An arginine on one of the target's helices stood out at this site, a positive charge beside a largely hydrophobic patch and a strand with backbone available for pairing. The target was a FeoA family protein from Candidatus Colimorpha enterica, and the binder was a nanobody, numbered sequentially. All structures and outcomes here were a prediction model's reading of the interface, and none was measured in a lab.

Target: MTRKMSELKPGQSGRVTELHNTGDIRRRLLDLGFTPGSVVRCIGKSPLGDPTAFSVKGTVIAVRRADSEKITVAAEERKDNYR

Starting nanobody: QVQLQESGGGLVAAGGSLRLSCAASGNIDRFLLMGWYRQAPGKERELVASIIFDGRTNYADSVKGRFTISRDNAKNTVYLAMASLKPEDTAVYYCAAGPFVFYNVGKYRESDFDYWGQGTQVTVSS

Structure prediction before any mutation:
Amino acid sequence: MTRKMSELKPGQSGRVTELHNTGDIRRRLLDLGFTPGSVVRCIGKSPLGDPTAFSVKGTVIAVRRADSEKITVAAEERKDNYR
Amino acid sequence: QVQLQESGGGLVAAGGSLRLSCAASGNIDRFLLMGWYRQAPGKERELVASIIFDGRTNYADSVKGRFTISRDNAKNTVYLAMASLKPEDTAVYYCAAGPFVFYNVGKYRESDFDYWGQGTQVTVSS
Repeated sequence: MTRKMSELKPGQSGRVTELHNTGDIRRRLLDLGFTPGSVVRCIGKSPLGDPTAFSVKGTVIAVRRADSEKITVAAEERKDNYR
Repeated sequence: QVQLQESGGGLVAAGGSLRLSCAASGNIDRFLLMGWYRQAPGKERELVASIIFDGRTNYADSVKGRFTISRDNAKNTVYLAMASLKPEDTAVYYCAAGPFVFYNVGKYRESDFDYWGQGTQVTVSS
């Protein structure tokens, strides 16, 4: 089951499947470790709900929703028991 | 296209003050990180100050207590208030902005900034 990285709640993790970002933003996200197969964890959201902090490869990075909504993840929480 | 334009540089006597401004145009909602760099003759470019979306700031040790970074989100503008200026502050000052904030880092690398101004000269005479 896949979802947008922007949909991860604090404490949830997902494995990156695809990036639909383009241009320089895509390249920088890949360089930071948002690559297919990498595990990302949602650390927390700012008080206004945007940006969101994610942990990837030992770095905690604030990412704007406009960027995180274009990254898909396979959720690693045990929510898919019957799907 | 995002564009950054510095202003406020010039010649000032030691002990004086200047206020630099950097006007950002285009898609500013991508600026989670903004900062000021400077490059003095014969030296490498260095980060002077940074400010993130929630207002937290960082400063180079050489300017702490003398320089203040601030931002005005309504005007898409970041400022550097410089006081108690010294001849050592003489440099070209560059505005820079980036789309991400890195927690757990004291300073940002130049590669963390996607957008750069063309620079403004600050000269502090003795």

That arginine, target R28, began in a salt bridge with binder D114. The nanobody's CDR3 paired with the backbone of target V60 and A62, while its F100 lay among target R28, L29, L32, I61 and V63. Each step mutated the incumbent, the best nanobody so far.

## Step 1: Y103H/D112E

With Y103H/D112E in CDR3, the design ranked far worse. Binder Y103 had covered target A53, V60 and A62, while D112 only grazed target R28. The variant could not be docked with confidence. Histidine may have been too polar for that surface, but the mutations were not separated.

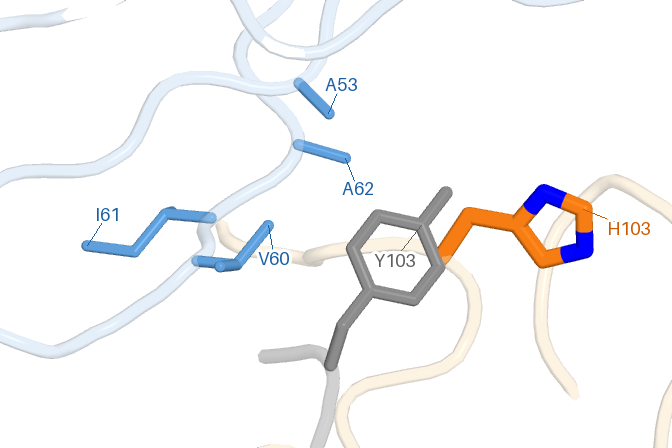
Y103H overlaid on the earlier pose near target A53, V60 and A62, with the old side chain gray, the new one orange and target residues blue. Throughout, dashed lines are the polar contacts of just the one model drawn; the text follows the consensus of the predictions, so the two can differ.

## Step 2: Y103L

Y103L alone weakened predicted binding. Leucine kept the backbone hydrogen bond to target V60 and the packing against V60 and A62, but no longer reached target A53. That loss may have mattered in this background, even though binder F53 gained contact with A62.

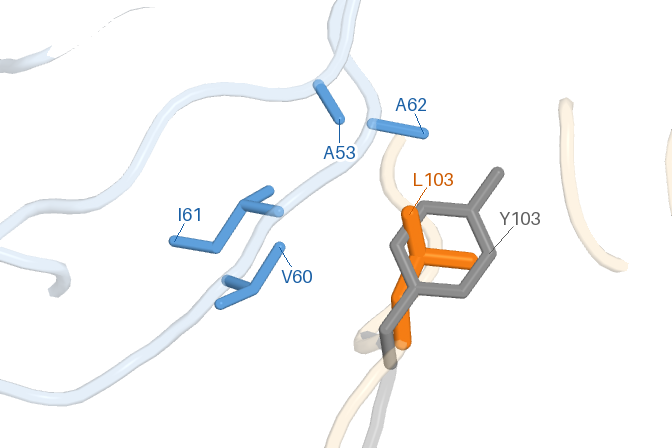
Y103L beside target A53, V60 and A62.

## Step 3: F53R/D114E

F53R/D114E ranked far below the incumbent. In CDR2, binder F53 had rested on target P51, a typical ring-on-proline contact that arginine would imitate poorly. Glutamate kept D114's charge but lengthened its reach toward target R28. No reliable pose emerged, and either mutation could have been responsible.

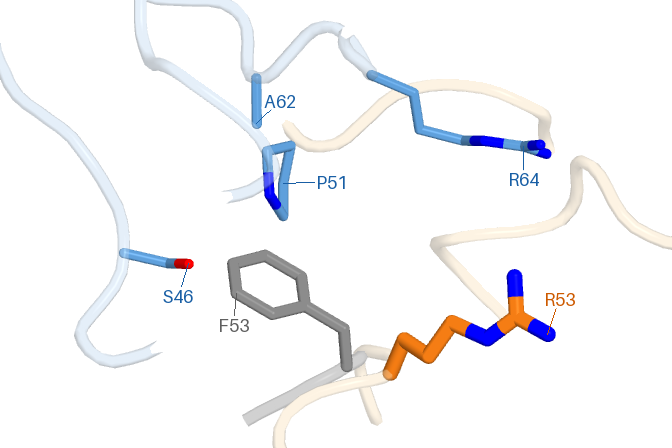
F53R with target S46, P51, A62 and R64.

## Step 4: D29N/F100E

Predicted binding was far weaker with D29N/F100E, and the pose became uncertain. Binder D29, in CDR1, had only brushed target R64. F100E was the likelier cause, since it put a charge where a ring had nestled among the target's leucines, isoleucine and valine.

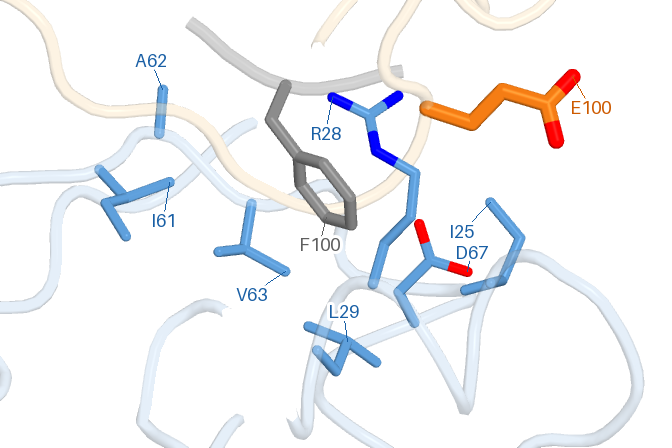
F100E overlaid on the earlier pose among target I25, R28, L29, I61 and V63.

## Step 5: V101A/F102I

V101A/F102I ranked better and became the incumbent. Alanine kept the backbone bond to target A62, which needs no particular side chain. Isoleucine retained contact with target L32 but gave up I61. Elsewhere, binder F53 reached target A62 and F100 reached target D67, while D114 lost its packing on target R28. The smaller side chains may together have let CDR3 settle differently.

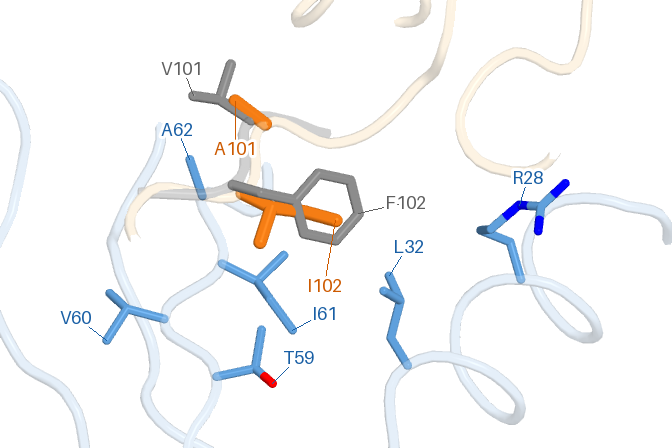
V101A/F102I near target L32, I61 and A62.

## Step 6: L32G/I102L

L32G/I102L made predicted binding much weaker. Binder L32, in CDR1, had packed against target P51, A62 and R64, and glycine held no lasting contact. Position 102 switched from target L32 to I61, and binder F53 picked up target S46. Losing the CDR1 side chain was the more obvious suspect, though it was not tested alone.

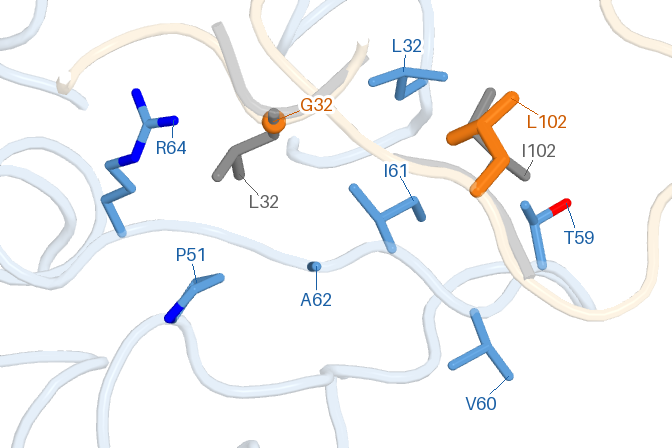
L32G/I102L with target L32, P51, I61, A62 and R64.

## Step 7: A101V/N104F

The design ranked far worse with A101V/N104F and had no dependable pose. Binder N104 had hydrogen-bonded to the backbone of target G58 and V60 and packed against T59 and V60. A phenylalanine side chain cannot make such bonds. Valine at 101 had docked in the starting design, which cast more suspicion on N104F.

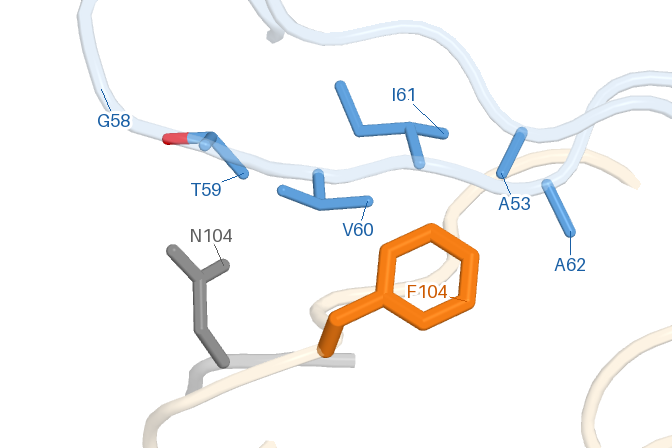
N104F overlaid on the earlier pose beside target G58, T59 and V60.

## Step 8: F100W/I102V

F100W/I102V also ranked far worse, leaving the binder's placement unresolved. F100 had been surrounded by target I25, R28, L29, L32, I61, V63 and D67. Tryptophan may have been too large for that space, or valine too short to preserve I102's contact with target L32.

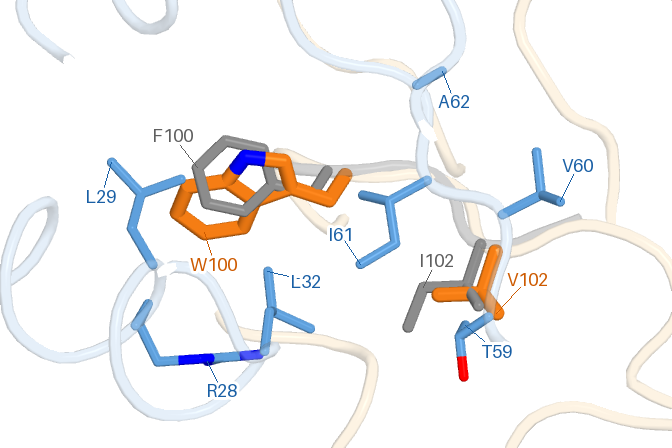
F100W/I102V with target R28, L29, L32 and I61.

## Step 9: F53Y/A101S

Predicted binding fell sharply with F53Y/A101S. Binder F53 had lain against target P51 and A62, and A101 had paired with A62's backbone. Each mutation added a hydroxyl, which is costly to bury without a partner. That explanation remained a guess, because the model found no convincing pose.

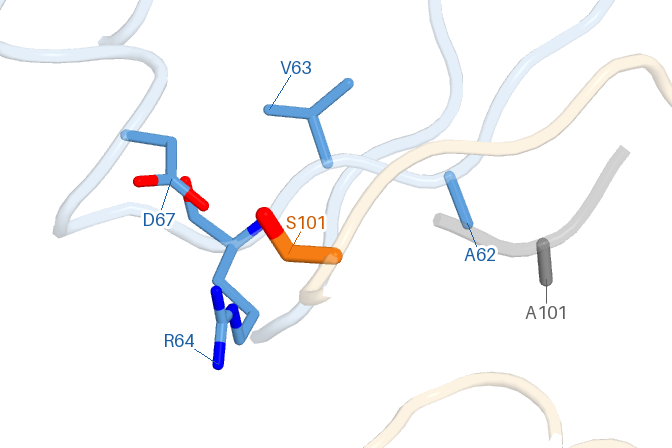
A101S overlaid on the earlier pose near target A62, V63, R64 and D67.

## Step 10: I28L/Y103L

I28L/Y103L strengthened predicted binding and was carried forward. In CDR1, position 28 went from grazing target R64 to having no stable contact. L103 kept tyrosine's backbone bond and packing on target V60 and A62, and binder I102 gained target T59. Unlike in step 2, the tyrosine being replaced no longer packed on target A53, so leucine may have had less to lose.

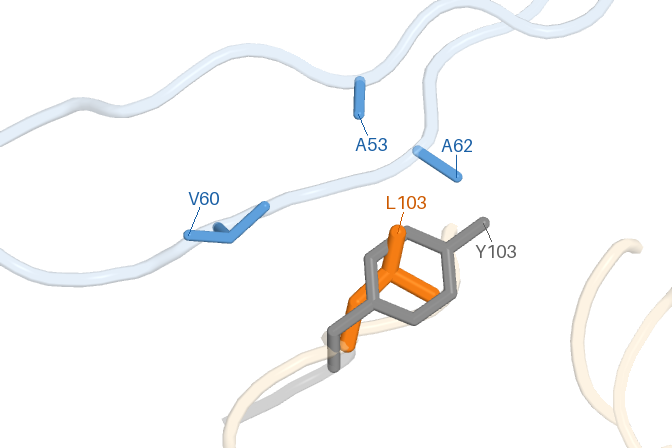
Y103L next to target A53, V60 and A62.

## Step 11: F53I/S111Y

F53I/S111Y ranked worse. Isoleucine lost the ring's hold on target P51 and A62 and merely skimmed R64. In CDR3, Y111 kept serine's backbone hydrogen bond to target R28, and added packing on R28 and D31 and a hydrogen bond to D31. However, binder D112 lost the salt bridge it had by then formed with R28. The losses apparently outweighed the gains.

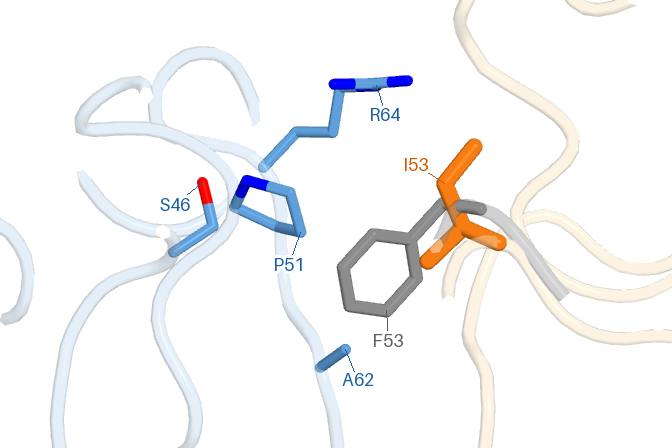
F53I among target S46, P51, A62 and R64.

## Step 12: F53V/L103F

With F53V/L103F, predicted binding was far weaker. Valine only glanced off target P51 and R64, again suggesting that a short branched side chain could not replace the ring. F103 made the same contacts with target V60 and A62 as leucine, but binder I102 lost target T59.

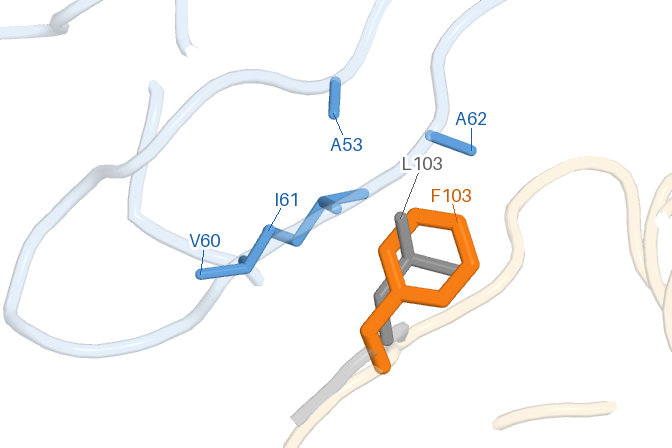
L103F against target A53, V60 and A62.

## Step 13: L32F/D112E

L32F/D112E ranked far behind the incumbent. Binder F32 touched the same target residues as leucine: P51, A62, V63 and R64. E112 lost the salt bridge and hardly met target R28. The longer acid may have misplaced its charge, though a poor fit of the new ring could not be excluded.

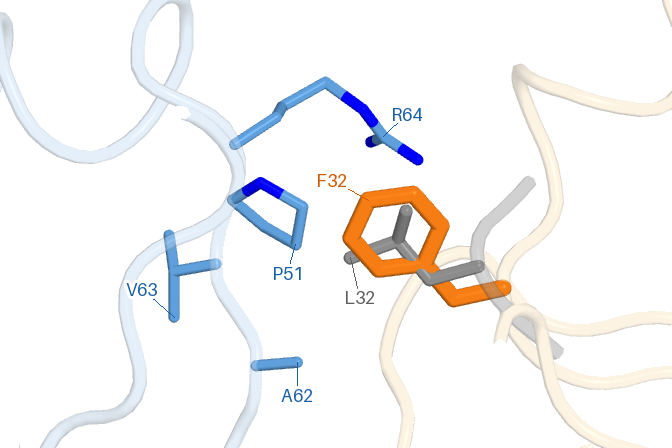
L32F with target P51, A62, V63 and R64.

## Step 14: L32F/A101L

L32F/A101L greatly weakened predicted binding, and no trustworthy pose remained. Binder L32 and A101 had both met target A62, so enlarging them together may have crowded the strand pairing. L32F alone had not been tested, but it had allowed docking in step 13.

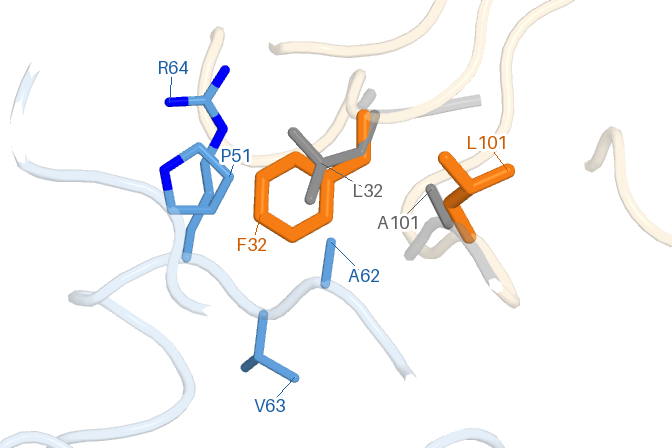
L32F/A101L near target P51, A62, V63 and R64.

## Step 15: L103Y

Restoring tyrosine with L103Y ranked worse. The backbone bond and the packing on target V60 and A62 persisted, but binder I102 lost target T59, as it had in step 12. This isolated leucine's advantage in the current background and suggested that a ring at 103 disturbed its neighbor.

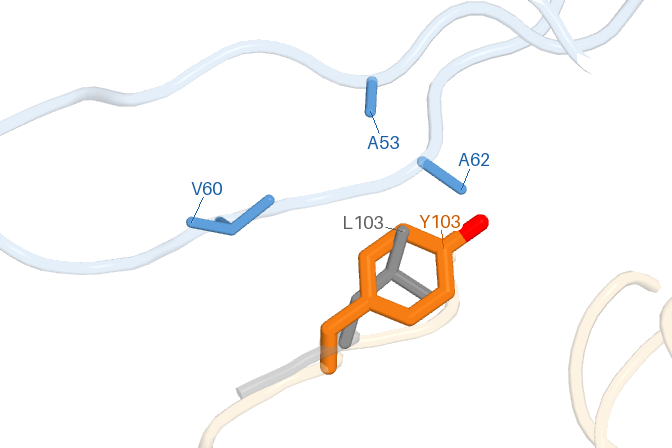
L103Y beside target A53, V60 and A62.

## Step 16: D29H/L103T

Predicted binding was weaker with D29H/L103T. H29 turned a marginal contact with target R64 into packing and a backbone hydrogen bond. T103 kept the strand pairing and added a hydrogen bond to target V60's backbone, but lost leucine's packing on V60 and A62. That hydrophobic cover may have been worth more than the new bonds.

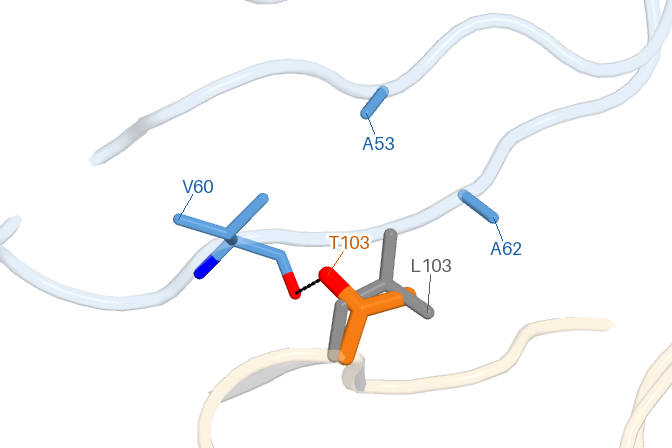
L103T near target A53, V60 and A62.

## Step 17: P99D

P99D in CDR3 ranked better and replaced the incumbent. Proline had packed only on target I25. Aspartate kept that contact, packed against target R64 and formed a salt bridge with it, the probable source of the gain. Meanwhile, binder D112 traded its salt bridge with target R28 for a backbone hydrogen bond.

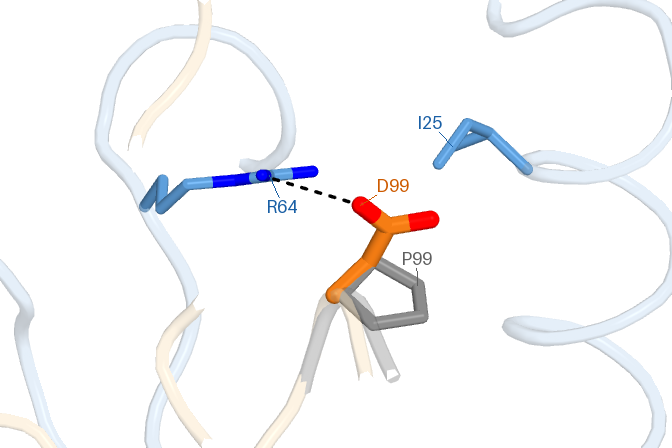
P99D with target I25 and R64.

## What the predictions favored

The best design carried I28L/P99D/V101A/F102I/Y103L. It ranked far better than the start and had a confidently predicted interface.

Final nanobody: QVQLQESGGGLVAAGGSLRLSCAASGNLDRFLLMGWYRQAPGKERELVASIIFDGRTNYADSVKGRFTISRDNAKNTVYLAMASLKPEDTAVYYCAAGDFAILNVGKYRESDFDYWGQGTQVTVSS

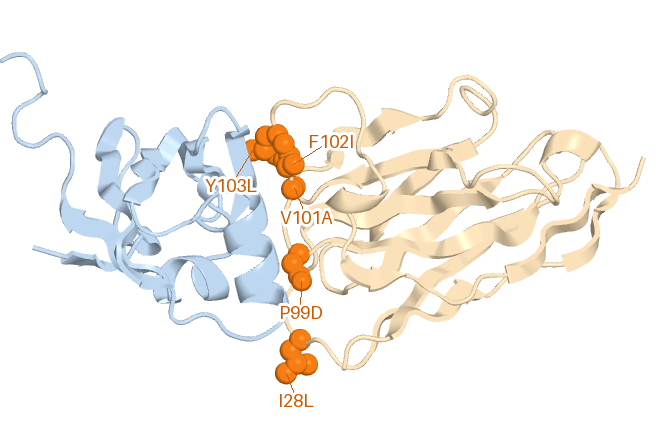
The whole final complex, with the target pale blue, the binder pale orange and side chains that differ from the start as orange spheres.

The predictions favored a CDR3 paired with the target's strand, through the backbones of a small A101 at target A62 and an aliphatic L103 at target V60. Binder I102 packed alongside, N104 bonded to the target's backbone, and F100 filled the hydrophobic patch between helix and strand. Binder L32 and F53 covered target P51 and A62. Aspartates suited the flanking arginines, with binder D99 at target R64 and D114 at target R28.

Designs ranked lower with a charge or larger ring at binder position 100, glycine or phenylalanine at 32, any tested replacement at 53 or 104, or glutamate at 112 or 114. All of these came in paired mutations, so each is a tentative warning. At 103, the preference depended on the background: tyrosine was favored while it reached target A53, and leucine once the surrounding residues had changed.